Tuning an antibody against a bacterial carrier domain

An aspartate sits in a short helix of our target, a bacterial carrier domain-containing protein, with a proline on one side and a leucine on the other. An antibody Fv aimed here must handle a negative charge amid oily neighbours. Every structure and binding effect below is predicted by computer, not measured.

Target sequence: MEQLDTTIFEALLAVAPEADPAALDPERPFRDQIDIDSVDFLNFVLGLEKRLNISVPDLEYPQLSTLAGCRAFLARAVESC

Starting antibody: VH: QVQLQESGPGLVKPSETLSLTCTVSGFSVSSYESHWVRQAPGKGLEWLGVIDKSGKTTYNTPFTSRLTISVDTSKNQFSLKLSSVTAADTAVYYCARTEHPAFDHWGQGTLVTVSS VL: EIVLTQSPDFQSVTPKEKVTITCRASQSVFMMLHWYQQKPDQSPKLLIKHISVLDSGIPSRFSGSGSGTDFTLTINSLEAEDAATYYCQQVGPGTITFGQGTKLEIK

This is the structural model for those sequences.
């Protein structure tokens, strides 16, 4: 949970180093709050996969567009392991 | 060379089950997400469903009660079964794979006609 | 469910002209929007992935742009071989959808 937040923020800062994760609204898409494009977003998700050693199904990518969505998906993905 | 090829009967009677197989080469079916997409004559593309790398299936909502997608890793194949077909299921059926998540490779497509 | 509406449905075009095709989503498509070319009696071919990234081997006259609900595919100096139907595609929650297609014909 807080470890997941640390991982999410590290992956996000790797693609958007000027972002302030503490200022994020968890329910709003990242792109509405910080300067990332869709290639940056792809690299964010790939960064999550690498850091957590998981595979994110293509259909789950939209859920990862918000901090709340990332928390929900990753909590379930880690629990299933 | 990455290649996907659809196979199966080109004619299916109404109310029967449409069954197709996609044989892949140049990659392992277990390493990518495997999809079925169809196109009715003169119409656009319609996504049917996917089987992901873990074997989990997701089907487009209109097909959830009739569609089964499965994989056979030993044959490097994945399959489609669509039950209770009608003339509305007449289409070219494509198998395809995605990579994050664009459909980067498609089969040639196979026409399946539903007719008495 | 997200509906992708392309415009125009059909366009007759002259070689070497600039052609723009639009794809409008019924809801914001933050994630992934891709473009495919389909020639008669052929399977679709990936042109552009992730809104603006050309797939390997695609000529540089093709480009993509957009955000939110509005996306464009541009052919900068049309070639006769570009006569085809073009589809946009997105990944939504639990589903994949395509636009209805835009057919380009050569005058």
């Amino acid at each position: 949970m807080e470890q997941l937040d640390t991982t999410i923020f590290e992956a996000l800062l790797a693609v958007a180093p000027e972002a302030d994760p503490a200022a994020l609204d968890p329910e709003r898409p990242f792109r509405d709050q910080i300067d990332i494009d869709s290639v940056d977003f792809l690299n964010f998700v790939l960064g999550l996969e690498k850091r957590l050693n998981i595979s994110v199904p293509d259909l789950e990518y939209p859920q990862l567009s918000t901090l709340a969505g990332c928390r929900a998906f990753l909590a379930r993905a880690v629990e299933s392991c | 060379q990455v290649q996907l090829q659809e196979s199966g009967p080109g004619l299916v009677k109404p109310s029967e089950t449409l069954s197709l197989t996609c044989t892949v080469s140049g990659f392992s079916v277990s390493s990518y997400e495997s999809h079925w997409v169809r196109q009715a004559p003169g119409k656009g593309l319609e996504w049917l469903g996917v089987i992901d790398k873990s074997g989990k299936t997701t089907y487009n909502t209109p097909f959830t009660s009739r569609l089964t997608i499965s994989v056979d890793t030993s044959k490097n194949q994945f399959s489609l079964k669509l039950s209770s077909v009608t003339a509305a299921d007449t289409a070219v059926y494509y198998c395809a794979r995605t990579e994050h998540p664009a459909f980067d490779h498609w089969g040639q497509g196979t026409l399946v006609t539903v007719s008495s | 469910e997200i509906v992708l509406t392309q415009s125009p449905d059909f366009q007759s075009v002259t070689p070497k002209e600039k052609v723009t095709i639009t794809c409008r989503a019924s809801q914001s498509v933050f994630m992934m929007l891709h473009w495919y070319q389909q020639k008669p009696d052929q399977s679709p071919k990936l042109l552009i992935k992730h809104i603006s990234v050309l797939d390997s081997g695609i000529p540089s006259r093709f480009s993509g742009s957009g955000s939110g609900t509005d996306f464009t595919l541009t052919i900068n100096s049309l070639e006769a071989e570009d006569a085809a139907t073009y589809y946009c595609q997105q990944v939504g929650p639990g589903t994949i959808t395509f636009g209805q297609g835009t057919k380009l014909e050569i005058k």

Antibody residues are marked heavy or light, and numbering runs sequentially along each chain instead of following an antibody scheme. At the start, the heavy chain surrounds that aspartate, target D58, both chains meet target L59, and the light chain's first binding loop, CDR-L1, lies against target F41. Each mutant is built from and compared with the working design, the best one so far.

Mutant 1. Heavy P101R + light P93W replaces a CDR-H3 proline resting on target D58 and a CDR-L3 proline that grazes target L59 and P62. The predicted consequence for complex formation is a loss, so the pair is dropped. The tryptophan lies against target P62 and Q63, while the arginine hardly reaches target D58 despite its opposite charge. Lost packing there may be the cost, but this mutant cannot separate the changes.

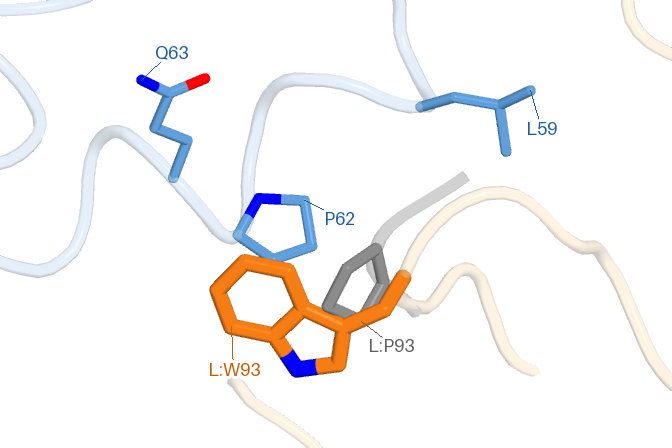
Light P93W beside target L59, P62 and Q63, with the old side chain in gray, the new one in orange and target residues in blue. These views use one predicted model apiece and draw its polar contacts as dashes; only those that persist from model to model count as bonds in the text.

Mutant 2. Heavy V50M lengthens a CDR-H2 residue that only brushes target L59. When you put it into the binder, predicted affinity falls, and valine stays. Methionine does pack against target L59, so the contacts alone do not explain the result. Perhaps the longer chain fits awkwardly around a leucine that is already well covered.

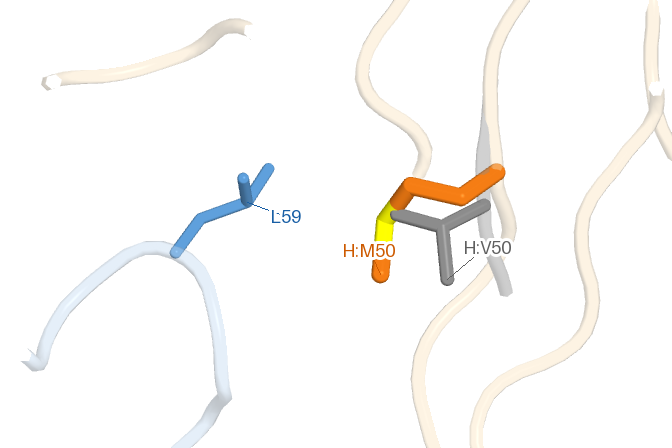
Heavy V50M next to target L59.

Mutant 3. Light P93W now comes alone, replacing the proline at the edge of target L59 and P62. It seems to leave modelled affinity intact and is not kept. Tryptophan again reaches target P62 and Q63, apparently for no net benefit. That points to heavy P101R as the likely source of the loss in mutant 1.

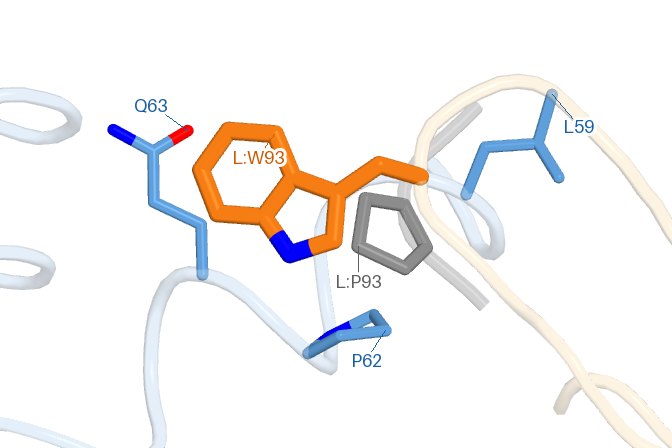
Light P93W with target L59, P62 and Q63.

Mutant 4. Heavy E33S + heavy D52S removes two acids. Heavy E33, in CDR-H1, packs against target P57 and D58 and hydrogen-bonds to the latter's backbone, while heavy D52, in CDR-H2, skims target P57. This binder is predicted to bind far more weakly than the working design and is discarded. No reliable bound arrangement emerges, so there are no new contacts to read. The glutamate's grip may outweigh its repulsion from target D58, though either change could be responsible.

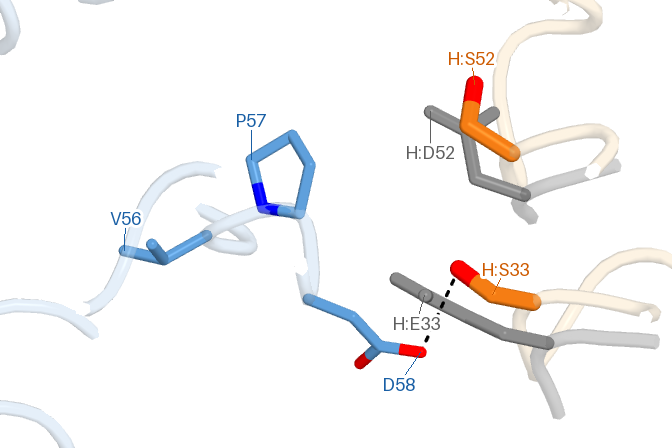
Heavy E33S + heavy D52S with target V56, P57 and D58.

Mutant 5. Heavy E33D shortens the same glutamate on target P57 and D58 while keeping its charge. With this variant in place, the binder is expected to bind about as before, and glutamate stays. Aspartate retains the backbone hydrogen bond but lets go of target P57. Elsewhere, heavy H35, V50 and K53 pick up target D58, L59 and S55 respectively, and light F30 leaves target R31. These shifts may roughly cancel.

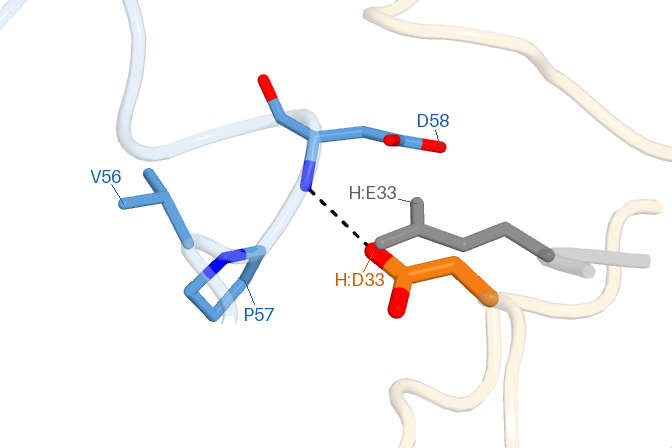
Heavy E33D near target V56, P57 and D58.

Mutant 6. Heavy P101L swaps the CDR-H3 proline on target D58 for leucine. The computed effect on complex formation is a gain, and this becomes the working design. Leucine still touches target D58 and extends to target Y61, whose aromatic ring plausibly suits a branched hydrocarbon. The light chain adjusts too: the backbone hydrogen bond with target S38 passes from light H50 to light M31, and light M32 takes over from light V91 on target P62.

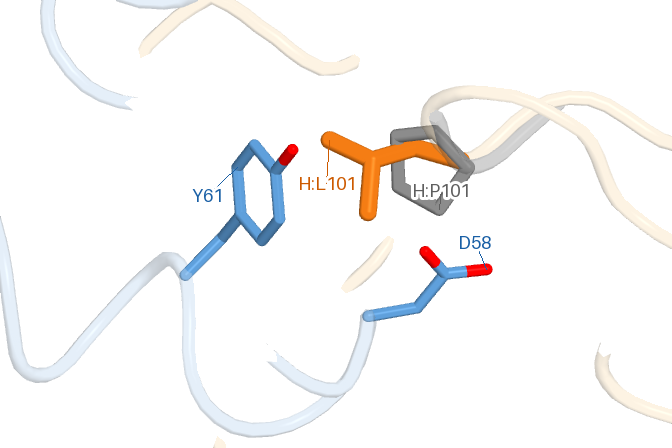
Heavy P101L with target D58 and Y61.

Mutant 7. Heavy E33Y + light I96M alters the glutamate on target P57 and D58 and a CDR-L3 isoleucine on target L59. Put both in, and predicted affinity falls sharply, so neither is kept. Each new side chain packs against the same partners, but tyrosine lacks the hydrogen bond to the backbone of target D58. That is a plausible cause, although the methionine may share the blame.

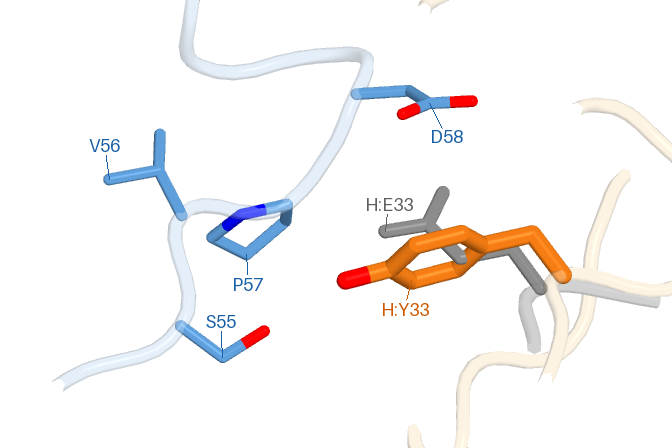
Heavy E33Y alongside target S55, V56, P57 and D58.

Mutant 8. Heavy L101M exchanges the leucine on target D58 and Y61 for an unbranched side chain. It appears to leave computed affinity much the same, and leucine remains. Methionine covers the same residues and adds a backbone hydrogen bond with target D58. A medium-sized hydrophobic group that reaches the tyrosine seems to be what counts.

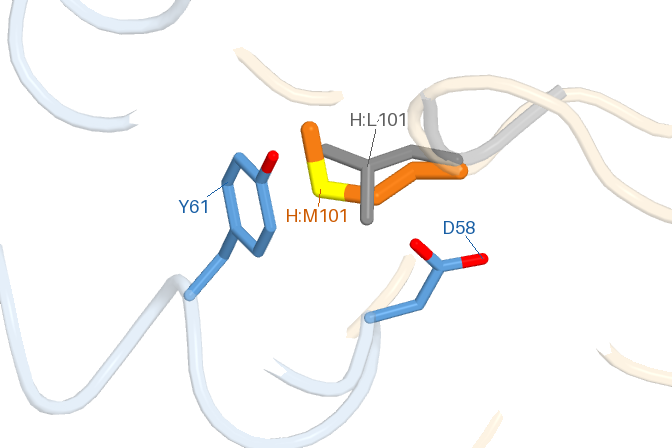
Heavy L101M beside target D58 and Y61.

Mutant 9. Heavy T98H replaces a CDR-H3 threonine that hydrogen-bonds to target D58. On evaluation, this binder is predicted to bind more weakly than the working design, which keeps its threonine. Histidine also bonds to the aspartate and adds packing, so no missing contact explains the drop. Its ring may be too bulky for a spot that suits a small hydroxyl.

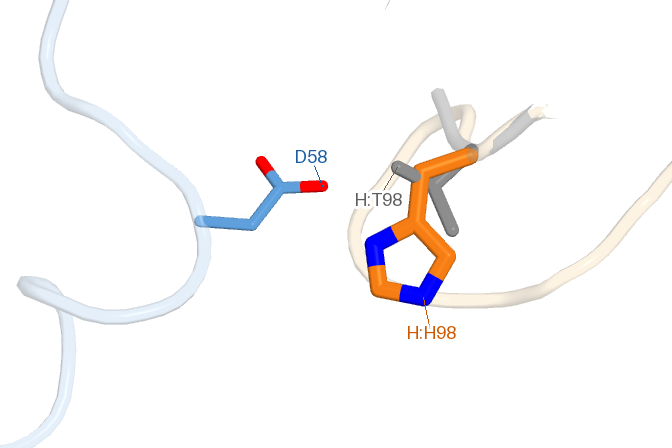
Heavy T98H next to target D58.

Mutant 10. Light V29W + light F30M changes neighbours in CDR-L1. The valine makes a backbone hydrogen bond with target R31, and the phenylalanine lies against target R31, F41 and S65. Once both are in, the binder is expected to bind more tightly, and the pair joins the working design. Tryptophan settles on target P62, methionine keeps only target F41, and light M32 trades target P62 for F41. Aromatic rings often sit well on proline, which may help here, but neither change can be credited alone.

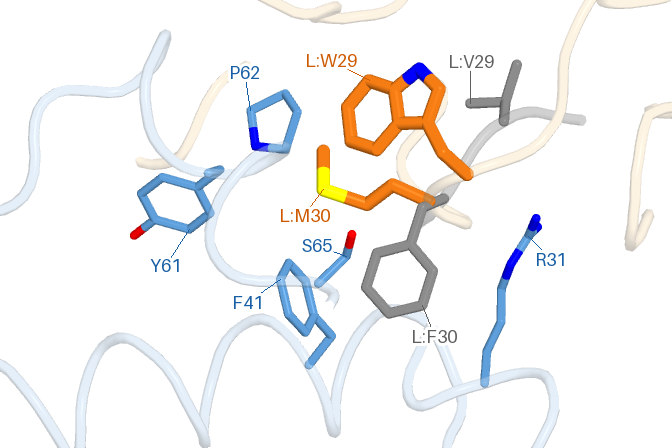
Light V29W + light F30M with target R31, F41, Y61, P62 and S65.

Mutant 11. Heavy L101R puts a positive charge where leucine meets target D58 and Y61. For complex formation, the prediction is a large loss, and leucine stays. The contacts look attractive and do not explain it: arginine keeps the packing, forms a salt bridge with target D58 and hydrogen-bonds to target Y61. Stripping water from its charged group may cost more than those bonds repay.

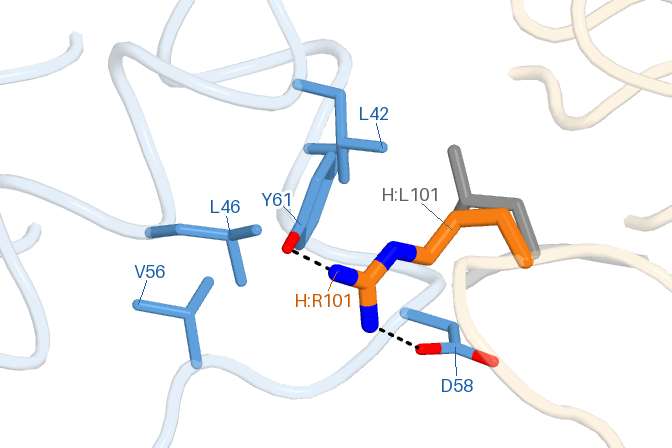
Heavy L101R among target L42, L46, V56, D58 and Y61.

Mutant 12. Heavy T98Y + light I51H replaces the threonine bonded to target D58 and a CDR-L2 isoleucine resting on target S38. The pair seems to diminish modelled affinity greatly and is set aside. The complex has no trustworthy pose to inspect. Crowding by tyrosine would fit the result with histidine at heavy position 98, but the light change could matter too.

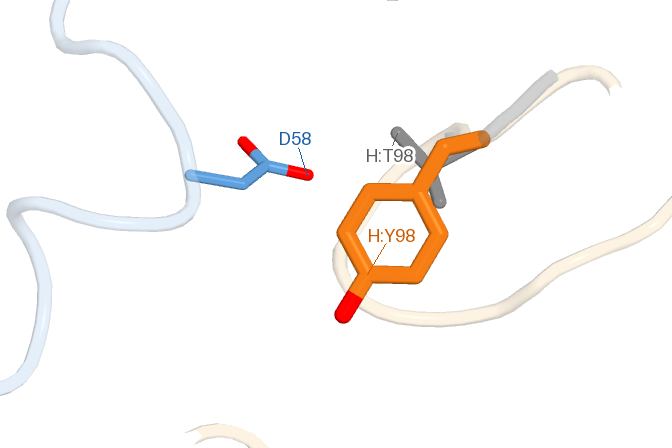
Heavy T98Y with target D58.

Mutant 13. Light S28W enlarges a CDR-L1 serine with no consistent target contact. When you add it, predicted affinity holds, and the change is not carried forward. Tryptophan reaches target P29 and R31, while the framework residue heavy W47 loses touch with target L59. New packing at the rim may be offset by that loss.

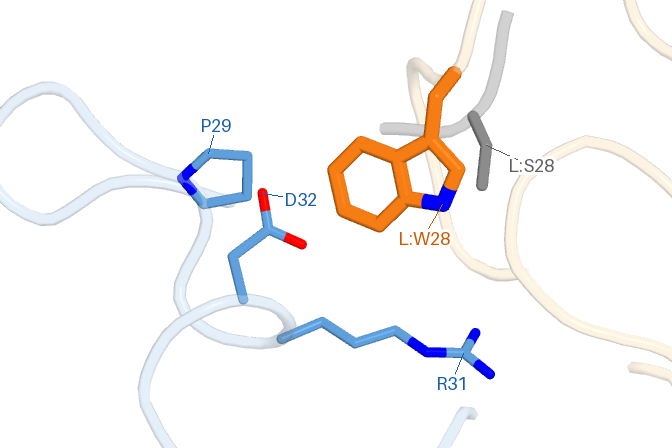
Light S28W near target P29, R31 and D32.

Mutant 14. Light M32N puts a shorter, polar residue in place of the CDR-L1 methionine on target F41 and Y61. This binder is computed to bind more strongly than the working design and takes its place. Asparagine itself merely grazes target S38, but light M31 gains packing on target I36 and F41 as light M30 leaves the latter. The benefit is probably indirect, with a smaller residue letting the loop settle differently.

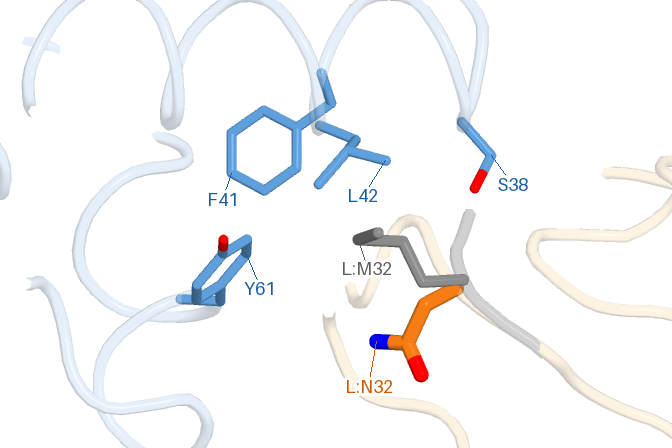
Light M32N with target S38, F41, L42 and Y61.

Mutant 15. Heavy L101P + light M30F restores two starting residues, replacing the leucine on target D58 and Y61 and the methionine now on target P62. With both restored, the binder is expected to bind far more loosely, and the working design stands. Proline loses target Y61, while phenylalanine touches target F41, Y61 and P62. Among other shifts, heavy H100 hydrogen-bonds to target Y61 and light S28 to target R31. Mutant 6 suggests that giving up leucine contributes, but the phenylalanine's share is unknown.

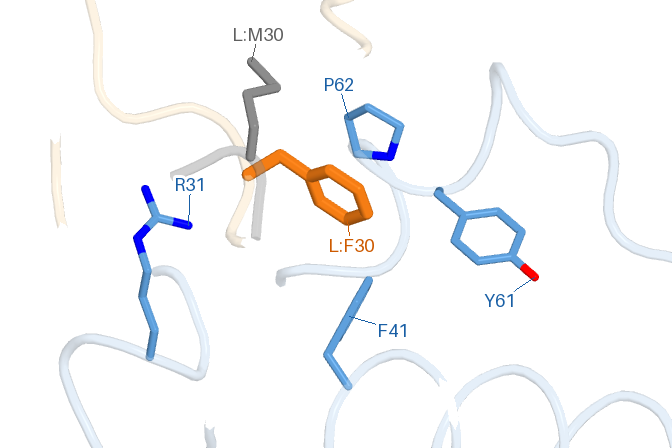
Light M30F beside target R31, F41, Y61 and P62.

Mutant 16. Light N32F places an aromatic ring where asparagine just brushes target S38. The modelled result for complex formation is a loss, so asparagine stays. Phenylalanine packs against target F41 and Y61, as methionine once did. Both fare worse than asparagine, suggesting that hydrophobic bulk here hinders the rest of the loop.

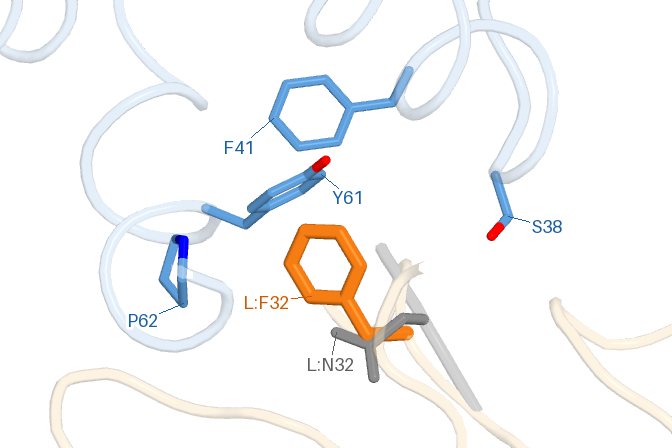
Light N32F with target S38, F41, Y61 and P62.

The best design overall carries heavy P101L + light V29W + light F30M + light M32N. It is predicted to bind far better than the start, with a confidently modelled interface.

Final antibody: VH: QVQLQESGPGLVKPSETLSLTCTVSGFSVSSYESHWVRQAPGKGLEWLGVIDKSGKTTYNTPFTSRLTISVDTSKNQFSLKLSSVTAADTAVYYCARTEHLAFDHWGQGTLVTVSS VL: EIVLTQSPDFQSVTPKEKVTITCRASQSWMMNLHWYQQKPDQSPKLLIKHISVLDSGIPSRFSGSGSGTDFTLTINSLEAEDAATYYCQQVGPGTITFGQGTKLEIK

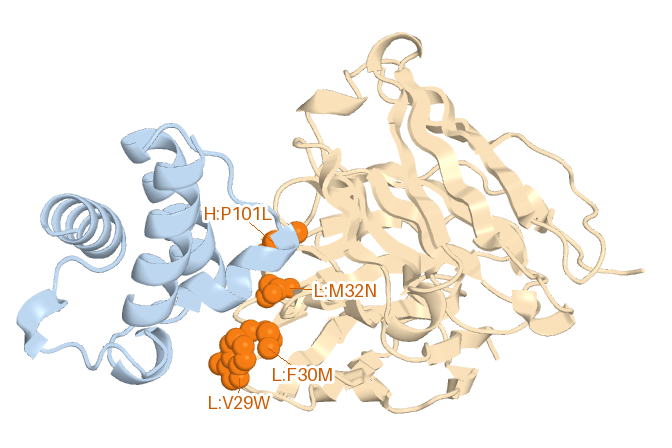
The whole final complex, with the target in pale blue, the binder in pale orange and side chains that differ from the start as orange spheres.

So what does this target want? Around target D58, the predictions favor an acid at heavy 33 that bonds to the backbone, a small threonine at heavy 98, and leucine or methionine at heavy 101 reaching target Y61. Target L59 is held by heavy W47 and T58 with light V91 and I96, and target L42 by heavy H100 and light H50. In CDR-L1, they favor light W29 and M30 together on target P62, light M31 spread across target R31, I36, D37 and F41, and a compact asparagine at light 32.

They argue against answering target D58 with arginine at heavy 101, placing rings at heavy 98 or light 32, and lengthening heavy 50 to methionine. Removing the acid at heavy 33 also looks risky, though that is only tested alongside other changes. Across this surface, the predictions favor side chains that fit with their neighbours over those that simply touch more of the target.